# Designing a minibinder against a MarR family regulator

The target is a MarR family transcriptional regulator from Actinomycetes.

Target sequence: MDGIGESAATAARDIRVVFSRLRRRLRDVEVRNDLTPSQTAVLTRLWKEGASSASALAGAERIRPQSMATILAALGQRGLIERTPDPEDGRRQVVSLTKAGRQRAESDRQVREEWLARELQERYSEAERRIIVDALALLERLTES

Starting binder sequence: SKEILRQILEDIDDREDALDFRLDEINESGDGSDEGFETGTEIYALLDILAAIKKRIKAALAQ

Computed backbone of the complex, before any changes:
Amino acid sequence: MDGIGESAATAARDIRVVFSRLRRRLRDVEVRNDLTPSQTAVLTRLWKEGASSASALAGAERIRPQSMATILAALGQRGLIERTPDPEDGRRQVVSLTKAGRQRAESDRQVREEWLARELQERYSEAERRIIVDALALLERLTES
Amino acid sequence: SKEILRQILEDIDDREDALDFRLDEINESGDGSDEGFETGTEIYALLDILAAIKKRIKAALAQ
């Protein structure tokens, strides 16, 4: 890659690999273990971004509409989401979390965050945790517009 | 044996890491083509299957 130094190229690749592996570790933190990865992804997106449509969710998750419909049906059967008519266009359906869905997503997030905090406390020194905090602050600059 | 099961679990973890990485690449590229949607659908289907297998292996190791 012309004009890009070795350290920048290495960091760019390693960031992606490390975050991918960390996502798996956090997904493997057992809370209730009754949702598939695809169902968890959709539940989490609805919690983070709010009500949506089946088509928008399918686009965001890169999933075909029929497959998203299956995922949403499973979440609906568990009482975690609901579909309501769009007040601006009654032909469209708004997908949102139920109270149970919001409680489930928040509880799962809290369990995973507490697990992560405990791992950081137990497996790292204070100096190492400060390095991680400083590195995350640097990475945050990449997320700023 | 339990050692064989632990090895299979580790192999599954490695495959999941590769699938998660591939999914991130597809999402970051912004590929809205039919090929991009089919690939994402296949990746999630594989992740769902692997998660089910891991659950059975973990249950067997817990006995």

Every structure and outcome here comes from computation, and none has been measured in an experiment.

## Around target E61 and R62

What is the net effect on binding when the starting binder takes the substitution L23K?

Prediction: a net gain. On the binder's first helix, L23 has no consistent partner, whereas lysine hydrogen-bonds to the backbone of target E61. A long side chain ending in a donor plausibly suits this site. This variant becomes the running best.

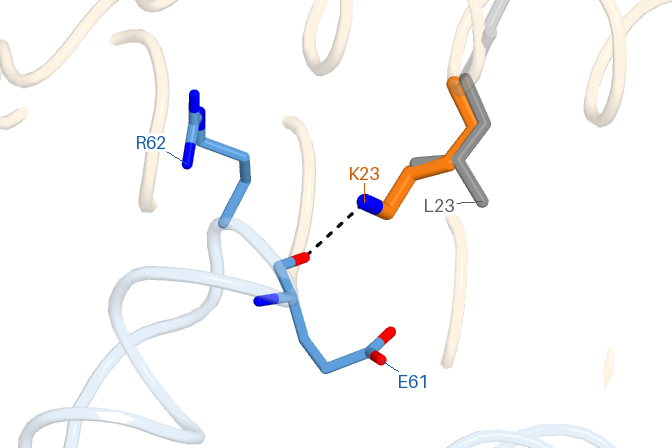
L23K beside target E61 and R62, with the old side chain gray, the new one orange and target residues blue. Here and below, any dashes link polar atoms that lie close in one sampled model; the description keeps to bonds found in a majority of the models.

Do G40V and T41M together damage the interface?

Prediction: yes, binding likely suffers badly. On the binder's second helix, G40 grazes target R62 and I63, and T41 hydrogen-bonds to the backbone of target R64. The variant cannot be placed reliably on the target, so crowding by the larger side chains is only a guess.

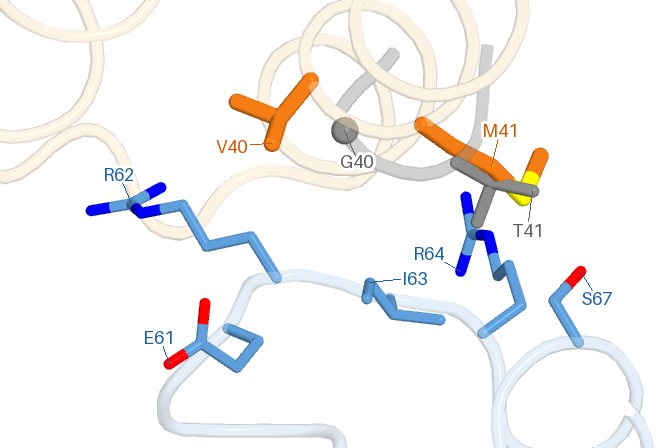
G40V and T41M with target E61, R62, I63, R64 and S67.

Does the variant with N27I and G32D bind more tightly than the running best?

Prediction: yes, it binds more tightly. Binder N27 only skims the target, but isoleucine rests against target R62. In the binder's loop, position 32 goes from no lasting contact to a salt bridge with that same arginine. Either could explain the gain, and both join L23K in the running best.

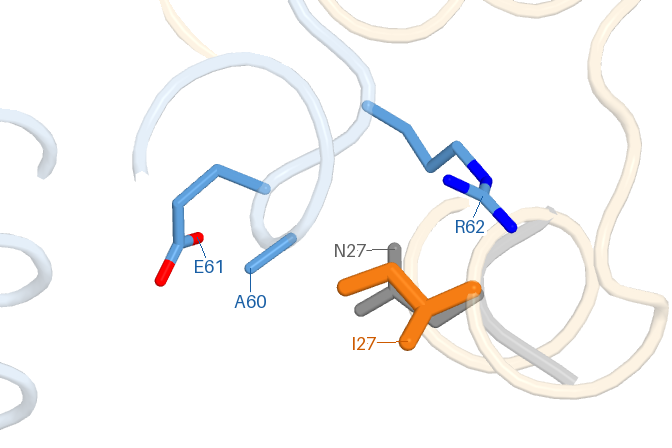
N27I with target A60, E61 and R62.

## Charged contacts along both binder helices

Is the binder worse after D24S and E38L?

Prediction: yes, it binds far worse. Binder D24 and E38 form salt bridges with target R23 and R64, respectively, and neither replacement holds a contact. Removing two acids from an arginine-rich interface probably explains the loss, though their shares are unknown.

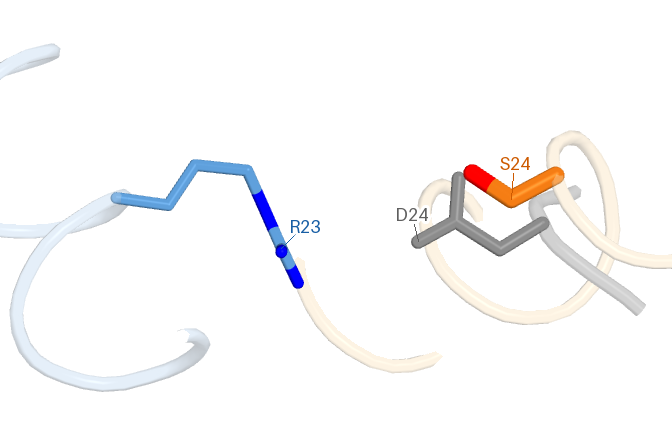
D24S with target R23.

Do G40Q and K55N leave binding intact?

Prediction: no, they impair it. Unlike glycine, binder Q40 hydrogen-bonds to the backbone of target E61 and presses against target R62 and I63. However, binder K23 and I27 lose contacts there, suggesting competition for space. Near the binder's end, N55 also gives up the lysine's hydrogen bond to the backbone of target N33.

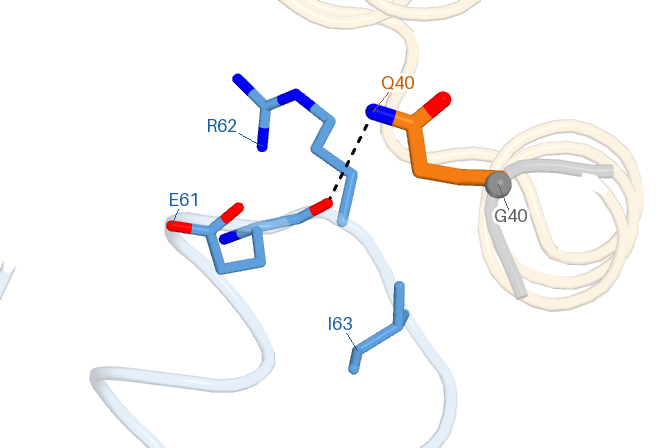
G40Q with target E61, R62 and I63.

What binding outcome should we expect from L47S with K54R?

Prediction: likely impaired relative to the running best. Binder position 47 still touches target P37, and position 54 still pairs with target D28. These contacts offer no clear explanation, although serine presumably covers proline less well than leucine does.

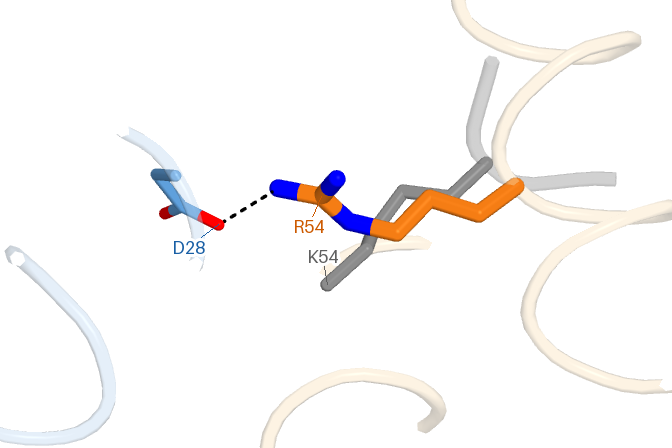
K54R with target D28.

## The target's E61–S67 and T36–S38 segments

What is the net effect of K23E on binding?

Prediction: a net loss. In the running best, K23 donates hydrogen bonds to the backbone of target E61 and R62. Glutamate cannot do that, and it brings a negative charge close to target E61. Both effects probably contribute.

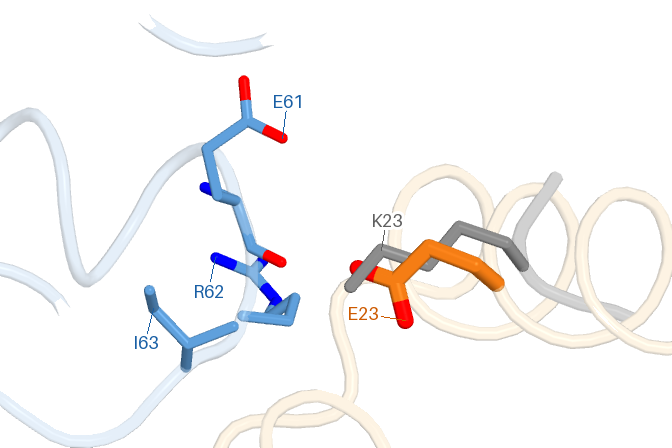
K23E with target E61, R62 and I63.

Do S33G and T41E damage the interface?

Prediction: yes, binding likely suffers greatly. Binder loop position 33 has no regular partner before or after. Binder E41 keeps the threonine's hydrogen bond to the backbone of target R64 and adds contacts, including a hydrogen bond to target S67. The local contacts do not explain the loss; a looser loop or a partly buried charge might.

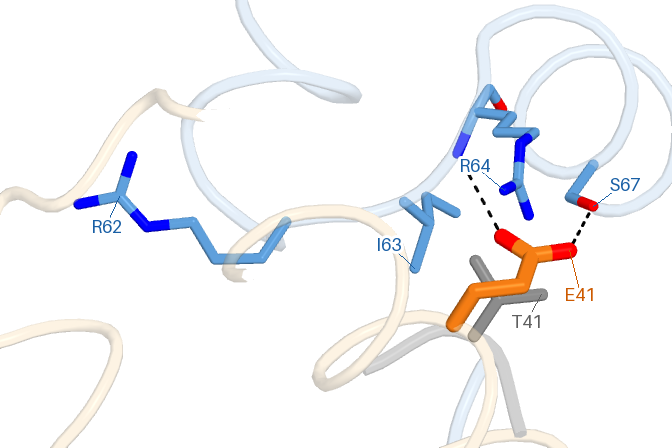
T41E with target R62, I63, R64 and S67.

Does the D48M variant bind more tightly than the running best?

Prediction: no, binding is much weaker. On the binder's second helix, D48 nestles against target T36 and P37 and hydrogen-bonds to target T36 and S38, including the latter's backbone. With methionine, no trustworthy arrangement of the complex emerges. Because this substitution comes alone, it suggests that the aspartate's polar network anchors the binder.

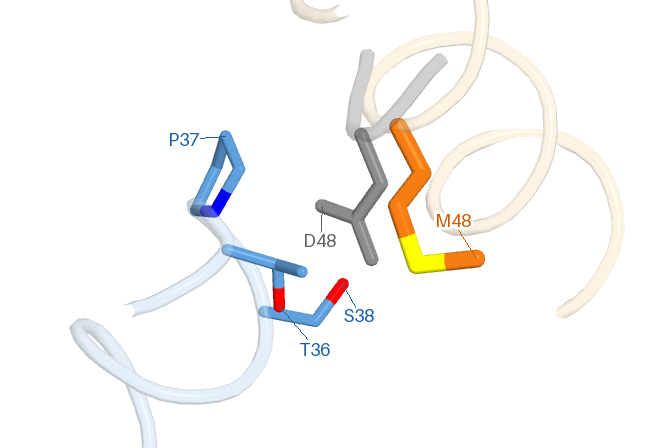
D48M with target T36, P37 and S38.

Is the binder worse after F37D and K54R?

Prediction: yes, it binds far worse. Binder F37 lies across target G59, R62, I63 and R64, while aspartate reaches only I63. Binder R54 loses the salt bridge to target D28 and sits near the like charge of target R27. Lost aromatic packing is a plausible cause, but it is not tested alone.

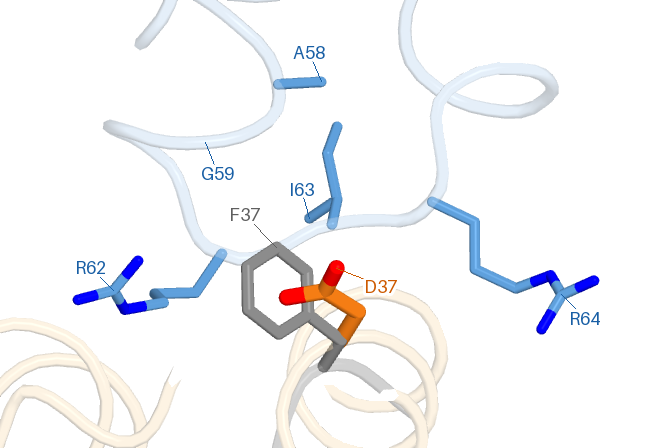
F37D with target A58, G59, R62, I63 and R64.

## Around target R24 and R27

Do D17P and K23A leave binding intact?

Prediction: no, they impair it severely. Binder P17 still touches target R24 but loses the aspartate's salt bridge, and proline may distort the first helix. Binder A23 lacks the lysine's hydrogen bonds to the backbone of target E61 and R62.

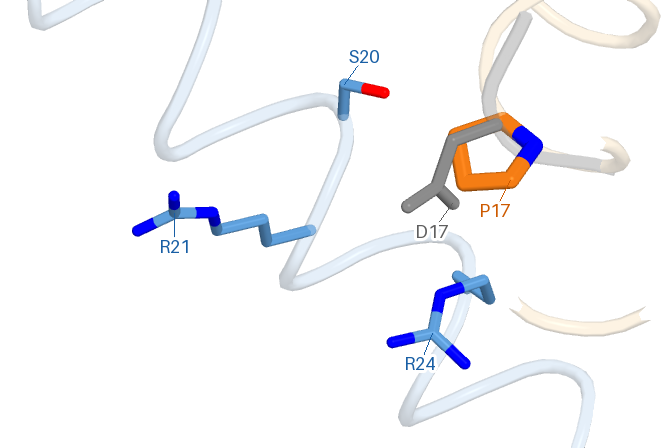
D17P with target S20, R21 and R24.

What should we expect of binding with E16K and D31E?

Prediction: likely weaker than the running best. Binder E16 lies against target R24 and near target D28; lysine trades that acidic neighbour's repulsion for a like charge at target R27. Binder position 31 keeps its backbone hydrogen bond to target R62, but the adjacent D32 loses its salt bridge there. Either change could be costly.

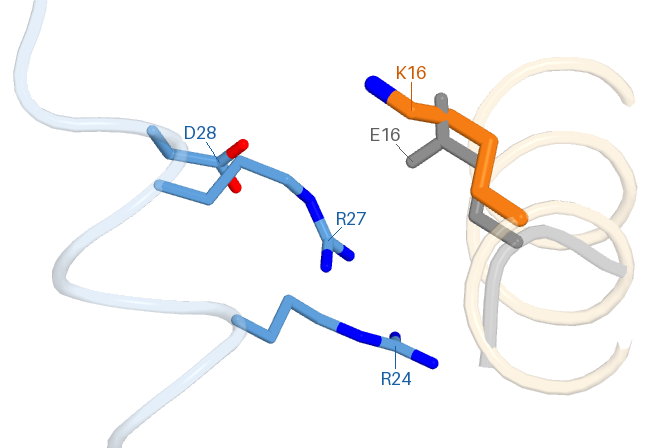
E16K with target R24, R27 and D28.

## From target S38 across to the arginine-rich helix

What is the net effect on binding of G40S with D48H?

Prediction: a net loss. Binder S40 gains hydrogen bonds to the backbone of target E61 and R62, while binder K23 and I27 lose contacts with R62, much as with G40Q. Binder H48 stays against target T36 and P37 but loses the aspartate's hydrogen bonds. Packing alone seems a poor replacement.

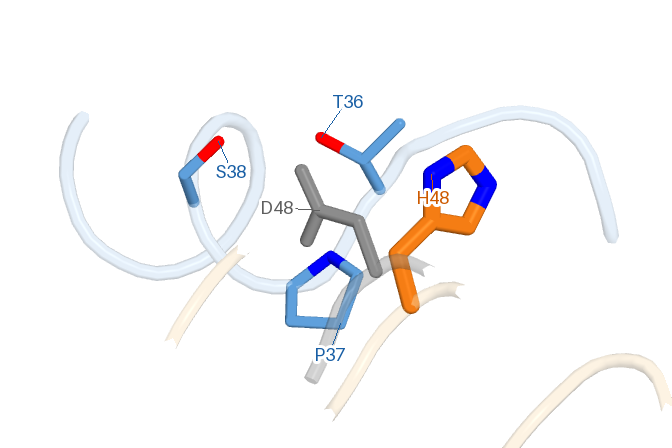
D48H with target T36, P37 and S38.

Do D20H and D48T damage the interface?

Prediction: yes, binding likely suffers heavily. On the binder's first helix, H20 merely brushes target R27, where aspartate forms a salt bridge. Binder T48 retains only packing against target T36. The loss fits the other substitutions at position 48, though D20H may contribute.

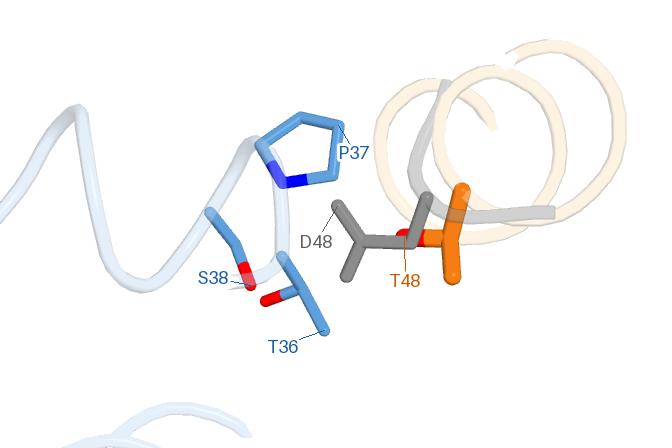
D48T with target T36, P37 and S38.

Does the variant with K23R and Y44F bind more tightly than the running best?

Prediction: no, binding is essentially unchanged. Binder R23 exchanges the lysine's hydrogen bonds to the target backbone for a salt bridge with target E61. On the second helix, F44 loses the tyrosine's hydrogen bond to target E61 but keeps its packing against target S38, A41, E61 and I63, adding I71. The substitutions may be neutral or may cancel, and neither is carried forward.

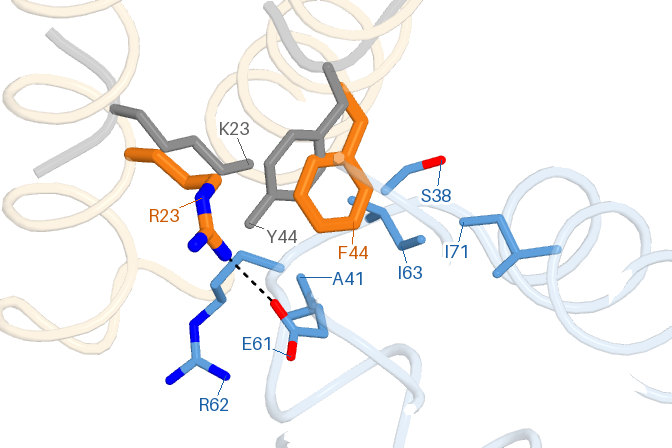
K23R and Y44F with target S38, A41, E61, R62, I63 and I71.

Is the binder worse after D20L and G36A?

Prediction: no, it binds better. Binder L20 gives up the aspartate's salt bridge with target R27 and leans on target R23, while binder E16 and D17 take up pairing with R27. On the second helix, A36 only grazes target R62, as glycine does. Leucine may suit the arginine's aliphatic stem, and alanine may steady the helix. Both enter the running best.

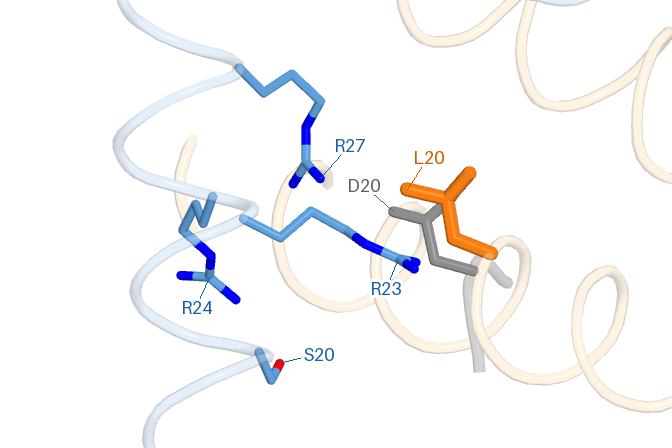
D20L with target S20, R23, R24 and R27.

## The whole interface

The best variant overall carries D20L, L23K, N27I, G32D and G36A. It is predicted to bind far better than the starting binder, with a confidently modelled interface.

Final binder sequence: SKEILRQILEDIDDREDALLFRKDEIIESGDDSDEAFETGTEIYALLDILAAIKKRIKAALAQ

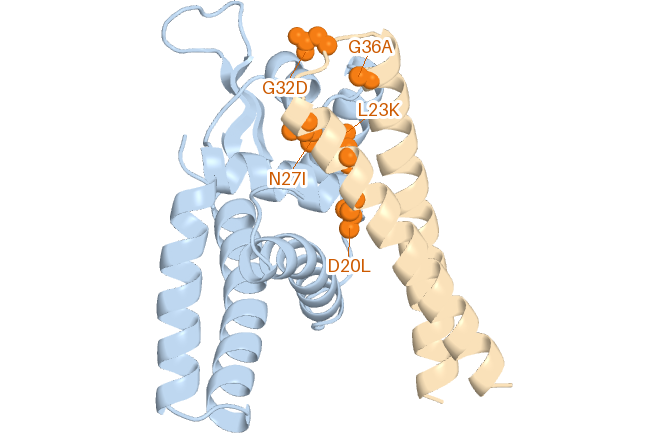
The final complex, with the target pale blue, the binder pale orange and side chains that differ from the start as orange spheres.

The predictions favor an acidic first helix facing target R23, R24 and R27, with room for leucine at binder position 20. Around target E61 and R62, they favor a positively charged donor at binder position 23, along with I27 and D32, which are tested only together.

On the binder's second helix, the clearest preference is for aspartate at position 48, hydrogen-bonded to target T36 and S38. Paired substitutions give less direct support for aromatic side chains at binder positions 37 and 44, an acid at 38 facing target R64, glycine at 40, threonine at 41 and leucine at 47.

The predictions disfavor an acid at binder position 23 and the loss of D48's hydrogen bonds. More tentatively, they disfavor lysine at 16, proline at 17 and anything larger than glycine at 40, where new contacts appear to displace those of other binder residues.